Substitutions in a minibinder against the ancillary SecYEG translocon subunit

The starting design was a 64-residue minibinder set against a mostly helical surface of the ancillary SecYEG translocon subunit from Gammaproteobacteria. All structures and changes in binding described here were predicted by computation, and none was measured.

Target sequence: MDTLKTEEEQAEEVKKWLRENGGSLATGILLGLAVLFGGKAWVEYGKRQSESASNLYAQISAAVAGHDEAAATSMYESMIKDFSGSTYAVLSAMQIARLQLEGGNAEAARAQLQWAHDHAETPELQQVTRLRLARLLVDAGEHDRAEQLISGAQEGEFAALYAELRGDLARARGDFEAAHAAYEKALTLMPTDAPGRALVEAKRDDSVRGGAGTS

Starting binder sequence: DFEIIKKLEALLELVRNEKGEGVVKIMQDGKAMELILNSTKSPNPDIKKLASKVFTKILIIMQS

Co-folded model of the target and the binder:
Amino acid sequence: MDTLKTEEEQAEEVKKWLRENGGSLATGILLGLAVLFGGKAWVEYGKRQSESASNLYAQISAAVAGHDEAAATSMYESMIKDFSGSTYAVLSAMQIARLQLEGGNAEAARAQLQWAHDHAETPELQQVTRLRLARLLVDAGEHDRAEQLISGAQEGEFAALYAELRGDLARARGDFEAAHAAYEKALTLMPTDAPGRALVEAKRDDSVRGGAGTS
Amino acid sequence: DFEIIKKLEALLELVRNEKGEGVVKIMQDGKAMELILNSTKSPNPDIKKLASKVFTKILIIMQS
Repeated sequence: MDTLKTEEEQAEEVKKWLRENGGSLATGILLGLAVLFGGKAWVEYGKRQSESASNLYAQISAAVAGHDEAAATSMYESMIKDFSGSTYAVLSAMQIARLQLEGGNAEAARAQLQWAHDHAETPELQQVTRLRLARLLVDAGEHDRAEQLISGAQEGEFAALYAELRGDLARARGDFEAAHAAYEKALTLMPTDAPGRALVEAKRDDSVRGGAGTS
Repeated sequence: DFEIIKKLEALLELVRNEKGEGVVKIMQDGKAMELILNSTKSPNPDIKKLASKVFTKILIIMQS
């Protein structure tokens, strides 16, 4: 017996079938679309954030090069507010610290370098921020804290600069034999054409004479 | 990948030849620094290694 269903009855049977069987299909389609669009939106969001932090960093760098402390500080505050987890925030903190040191504000520079080191997430950034912070500690006469900070630290490609710093620390403590040995190590690690080599040679030579004649 | 390597090599040469002035140019060019930092995360080991070399060289010169 064939059914003599109206168009309305056929539509109701189709609706019932879709309700009973369409849930899994609709769920699969919706999940697939959510993954596709969610993934695309996530990639685009990450790209916009990286480009914004990069552009702000370039502006901070230009302001620092122009010695515009007010502009550099204002843009740095935006960097910390909006992009504190970015590598650009760490690089900006190092640039602000340089500007603050040039302005004679070593305590502010120390705070910036401490923040930069605490937020450094790559070996290179950890190594360089530690070095800069340790330099300030040596210059401030906080020798035990400087030694504690660099003791056992991975130095990477900064090993020559770390050896020079250890020489400066030893010299500041009056250990001229240790200072001389550390500067010799720095010179062994430095390229023969390195710009700062002559200064390290002078420090080494002075460490011998410093024990005998300068202090 | 080849084009990225050529750009990174050009940036390395800029840093080697101009040192501090080259670093200032790179820091003031947001695209240059972005290329370097993104390339340190590249799945291509040759790109990653070269980018890390450029970045480390920049950081060393910044200590001068």

The binder's second helix laid M27 and Q28 around target Y57, S61 and A62. Its third helix brought M33 and L37 to target Y88 and placed E34 near target E51. From the fourth helix, F55, T56, L59 and I60 covered a nonpolar target patch of L91, L125, V128 and F158, bordered by the acidic E124 and E157.

The first variant was L37F, at a leucine that rested against target T87 and Y88. Computed binding went down. The phenylalanine kept T87 but lost Y88, and binder Q63 came away from target L161. The ring was probably too bulky for this site, and the starting sequence remained the working design.

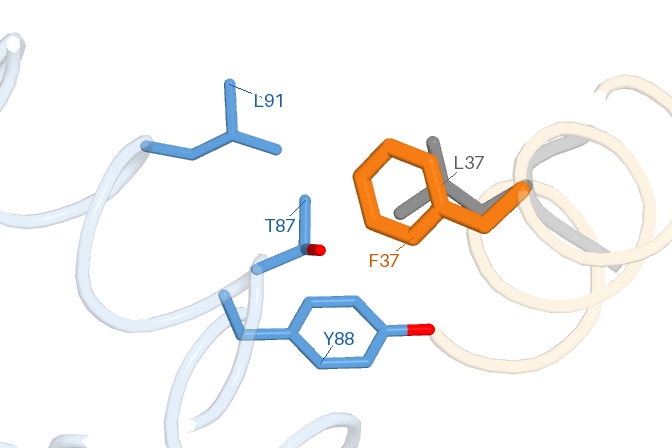
L37F beside target T87, Y88 and L91, with the old side chain in gray, the new one in orange and target residues in blue. Each close-up shows one of several predicted models, with close polar atoms joined by dashes; the text goes by what most predictions agree on, which may be fewer bonds.

K19R, L59I and I60R came together. K19 had touched target P195, L59 had sat among target E124, L125, V128 and F158, and I60 had met target E157 and F158. The predicted effect was strongly negative. Both arginines only grazed the old partners, and I59 lost E124 and L125. Branching nearer the backbone may have spoiled the fit at 59, though the substitutions were not tested separately.

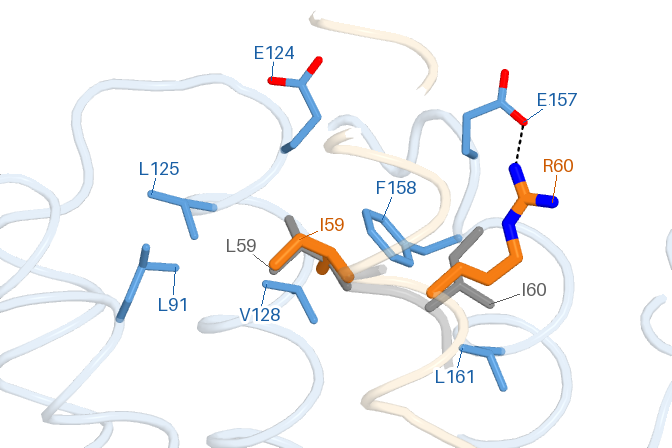
L59I and I60R with target E124, L125, V128, E157 and F158.

T56I replaced a threonine lying against target E157 and F158. Computed binding went up, and the variant became the working design. The isoleucine touched target E124 and E157, while binder F55 gave up E124. A nonpolar branched side chain may sit better than threonine against the carbon stems of these glutamates.

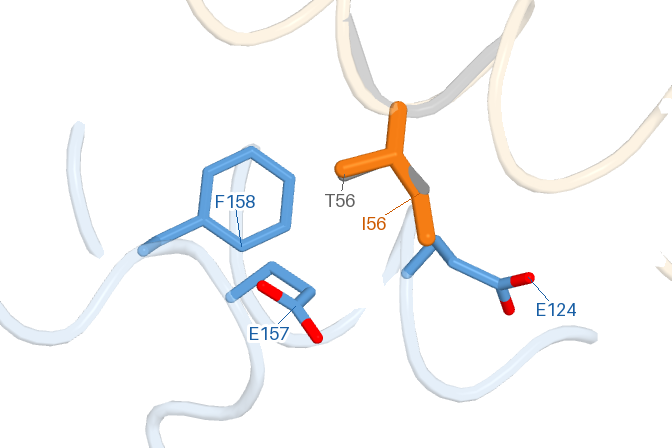
T56I near target E124, E157 and F158, with the old binder laid onto the new pose.

The next variant combined E18D, K31R and I56P. Of the old residues only I56 had steady partners, target E124 and E157. The predicted effect was negative. R31 brushed target S54, D18 stayed clear, and P56 kept both glutamates and added target F158, but binder K19 lost a salt bridge to target D193. Proline lacks the backbone hydrogen that a helix uses for bonding, so strain in the fourth helix was one plausible cause.

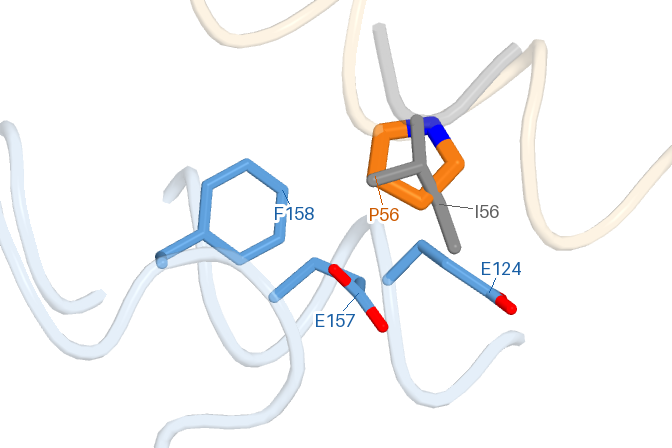
I56P with target E124, E157 and F158.

K31R was then paired with M62Q. K31 had no regular contact, and the backbone of M62 was hydrogen-bonded to target R98. Computed binding held level, and neither was kept. R31 again skimmed target S54, and Q62 retained the bond, as might be expected of one made by the backbone.

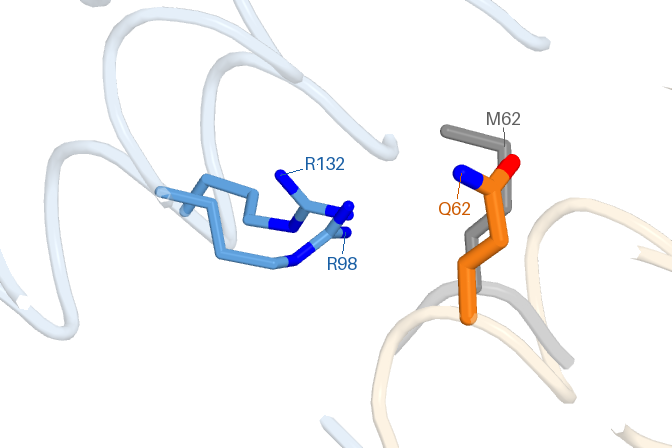
M62Q beside target R98 and R132.

V24E changed a second-helix valine that had no lasting contact with the target. The predicted effect was positive, and E24 was carried forward. It only grazed target A65, so the contacts did not explain the gain. Longer-range attraction to target R98 was a possibility.

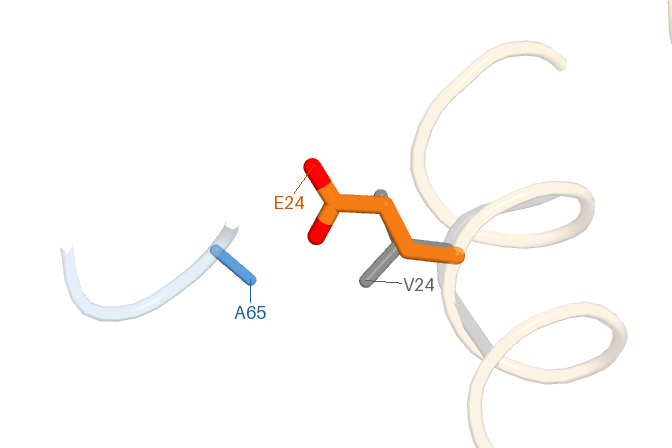
V24E next to target A65.

D29G and L59A altered a loop aspartate that lightly touched target A58 and the leucine then resting on target V128 and F158. Computed binding fell sharply. The binder could not be placed reliably, leaving no new contacts to read. Alanine may have left the nonpolar patch uncovered, and glycine may also have loosened the loop.

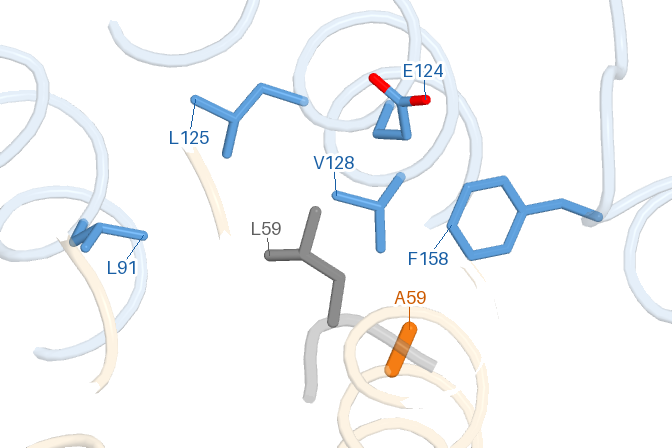
L59A with target L91, E124, L125, V128 and F158.

E34R was made alongside Q63A. E34 had hydrogen-bonded to target S50 and lain against target S54 and the like-charged E51. Q63 had touched target V128 and L161 and hydrogen-bonded to target R132. Computed binding rose, and both entered the working design. R34 lay along E51 and hydrogen-bonded to S54, while A63 made only faint contacts. Elsewhere binder E24 formed a salt bridge with target R98, and binder L59 regained target E124 and L125. Relief of charge repulsion, closer seating allowed by the small alanine, or both could have been responsible.

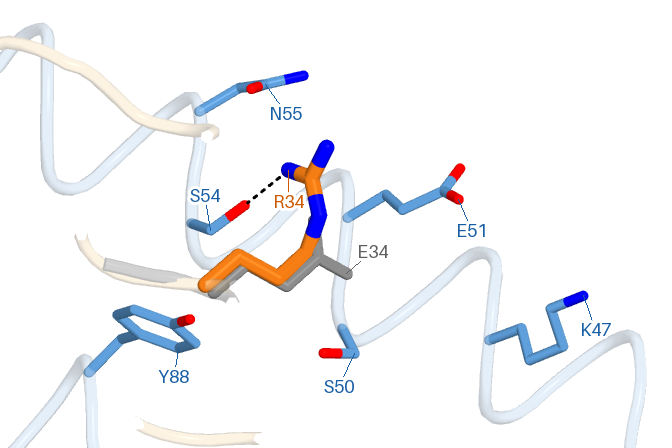
E34R among target S50, E51, S54 and Y88.

In the variant carrying L37N and I60L, the old residues had touched target T87 and Y88 and target F158, respectively. The predicted effect was neutral, and the working design stood. Both replacements kept those partners, although binder M33 slipped from target Y88. Position 37 seemed to tolerate a polar side chain of roughly leucine's shape.

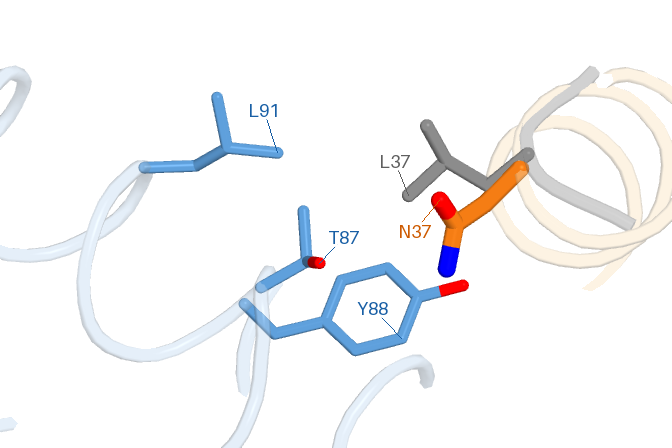
L37N beside target T87, Y88 and L91.

Q28Y, I56K and L59F followed. Q28 had lain on target S61 and A62, I56 on target E157, and L59 on target E124, L125, V128 and F158. Computed binding went far down. This was despite a hydrogen bond from Y28 to target R98, a salt bridge from K56 to E157, and F59 reaching target L91. Binder M27, M33 and F55 lost target Y57, Y88 and L91, respectively, suggesting that the larger side chains together had levered the binder out of its seat.

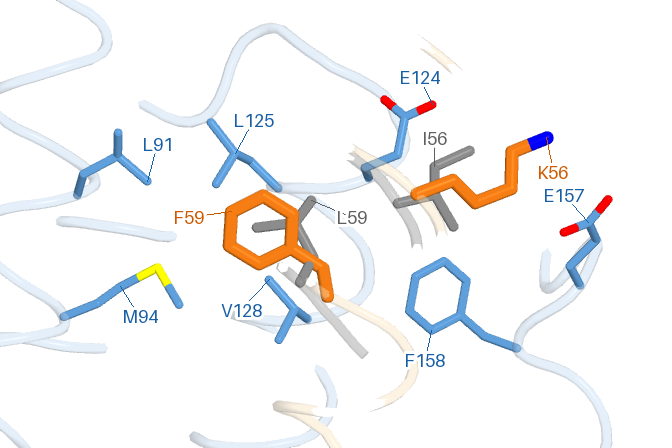
L59F and I56K with target L91, E124, L125, V128, E157 and F158.

Another variant joined K19G, M27H and G30A. K19 had met target P195 and formed a salt bridge with target D193, M27 had touched target Y57 and Q95, and G30 had skimmed target S54, N55 and A58. The predicted effect was positive, and all three were kept. H27 lay against Y57 and hydrogen-bonded to it, with a backbone bond to target S61. A30 settled onto S54 and N55, and G19 made no steady contact. A closer fit along this target helix may have outweighed the lost salt bridge, but no single substitution could be credited.

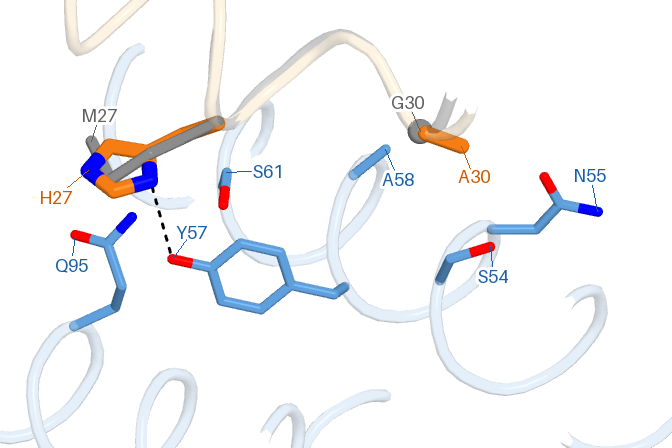
M27H and G30A with target S54, N55, Y57, S61 and Q95.

D29N and R34G were tried together. D29 had brushed target A58, and R34 had run along target S50, E51 and S54, hydrogen-bonding to S54. Computed binding was essentially unchanged, so the pair was set aside. G34 kept only a backbone bond to target Y88, while binder A30 gained one to S54. The arginine side chain thus looked dispensable, and any earlier benefit at 34 more likely came from removing the glutamate.

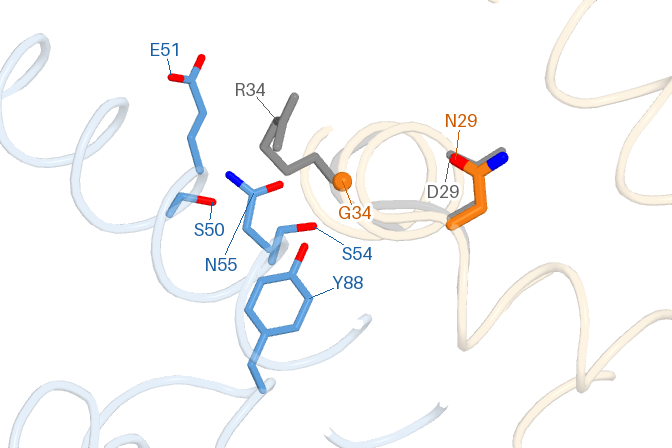
R34G and D29N with target S50, E51, S54, N55 and Y88.

S64D changed the binder's C-terminal residue, which lay just within reach of target L161. The predicted effect was negligible, and serine stayed. The aspartate made the same glancing contact, probably too peripheral to matter.

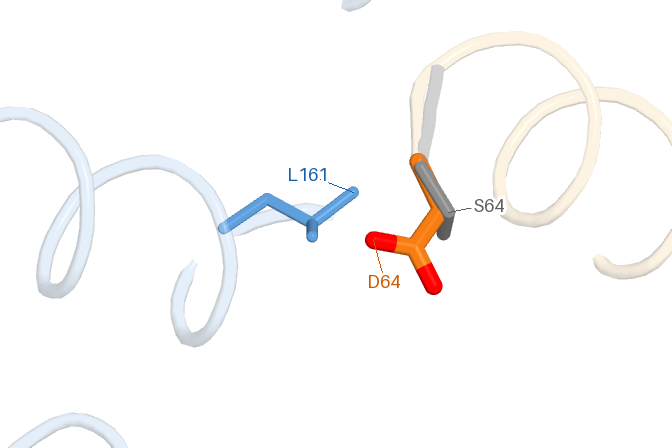
S64D near target L161.

M33L replaced a third-helix methionine in contact with target Y57 and Y88. Computed binding stayed about the same, and the substitution was not adopted. Leucine reached both tyrosines, though binder R34 lost its backbone bond to Y88. Either nonpolar side chain appeared able to cover the rings.

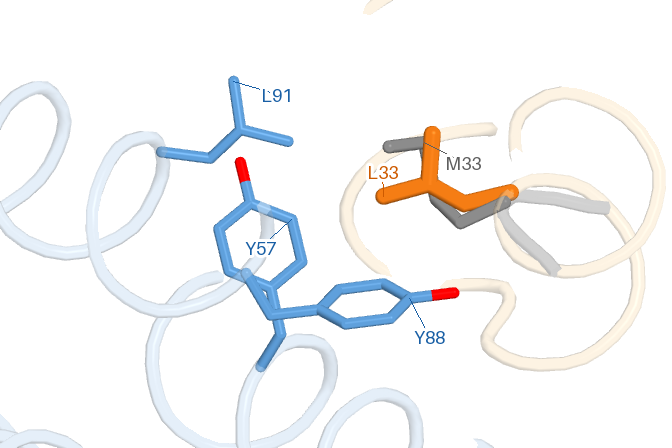
M33L with target Y57, Y88 and L91.

R34Q and I56V changed the arginine along target S50, E51 and S54 and the isoleucine against target E124 and E157. There was no clear change in computed binding, and neither was retained. Q34 kept E51 and the backbone bond to target Y88, and V56 kept only E157. This fitted the idea that 34 needed no positive charge and that a smaller nonpolar branch could serve at 56.

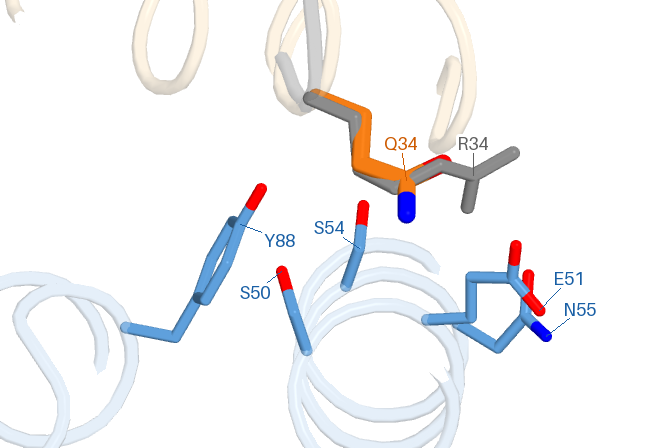
R34Q among target S50, E51, S54 and Y88.

F55I replaced a ring that leaned on target L91 and L125. The predicted effect was neutral, and F55 remained. The isoleucine had no steady target contact, which suggested that the ring contributed less than its position implied.

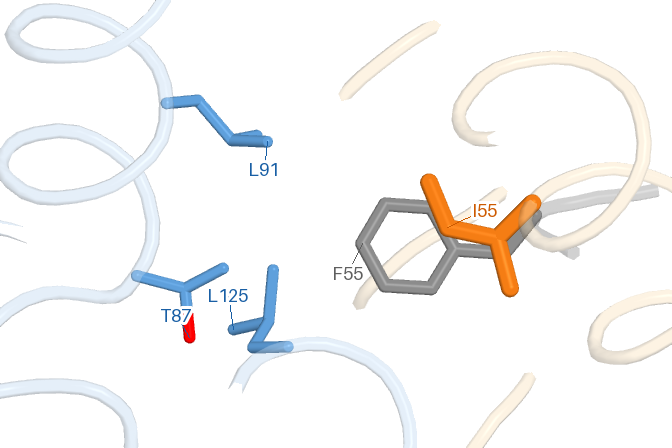
F55I with target T87, L91 and L125.

I60S changed an isoleucine lying against target F158. Computed binding hardly moved, and the working design was left as it was. Serine still touched F158, and binder I56 now reached it too, perhaps making up for the lost bulk.

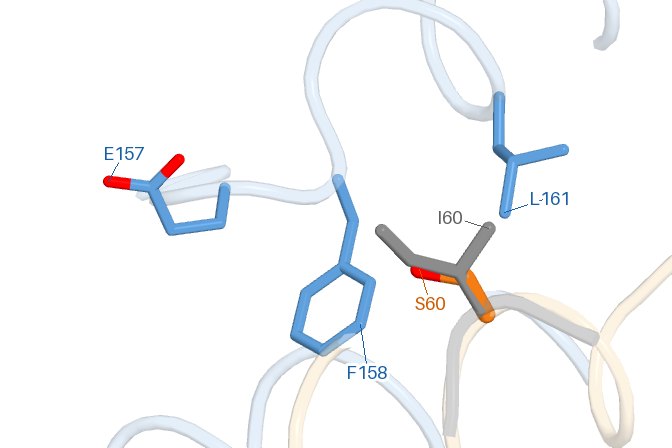
I60S beside target E157, F158 and L161.

The best design overall carried K19G, V24E, M27H, G30A, E34R, T56I and Q63A. Its computed binding was far above that of the start, and its interface was predicted with confidence.

Final binder sequence: DFEIIKKLEALLELVRNEGGEGVEKIHQDAKAMRLILNSTKSPNPDIKKLASKVFIKILIIMAS

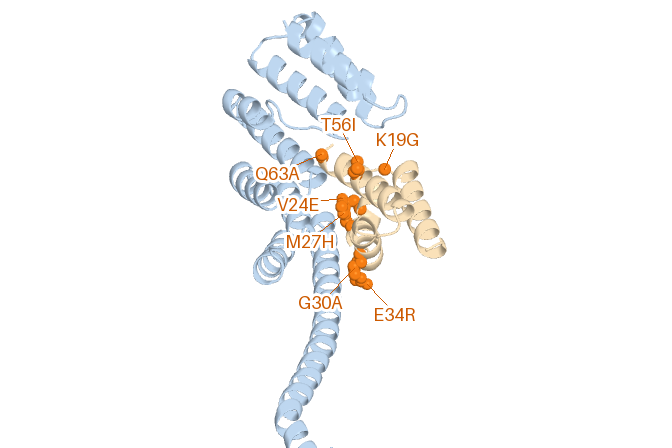
The whole final complex, with the target in pale blue, the binder in pale orange and the side chains that differ from the start as orange spheres.

On the binder's fourth helix, the predictions favored leucine at 59 over target L125, V128 and F158. Every variant that changed it fared much worse, although each carried other substitutions. They also favored a branched nonpolar residue at 56, beside target E124 and E157. On the second and third helices they favored glutamate at 24 near target R98, and either methionine or leucine served at 33 against target Y57 and Y88. Histidine at 27, alanine at 30 and 63, and a non-acidic residue at 34 facing target E51 were favored as parts of combined changes. Binder positions 55, 60, 62 and 64 accepted some replacements with little predicted effect. The predictions argued against a large ring at 37 and, less directly, against proline at 56 or enlarging several interface residues at once, even when that added a salt bridge.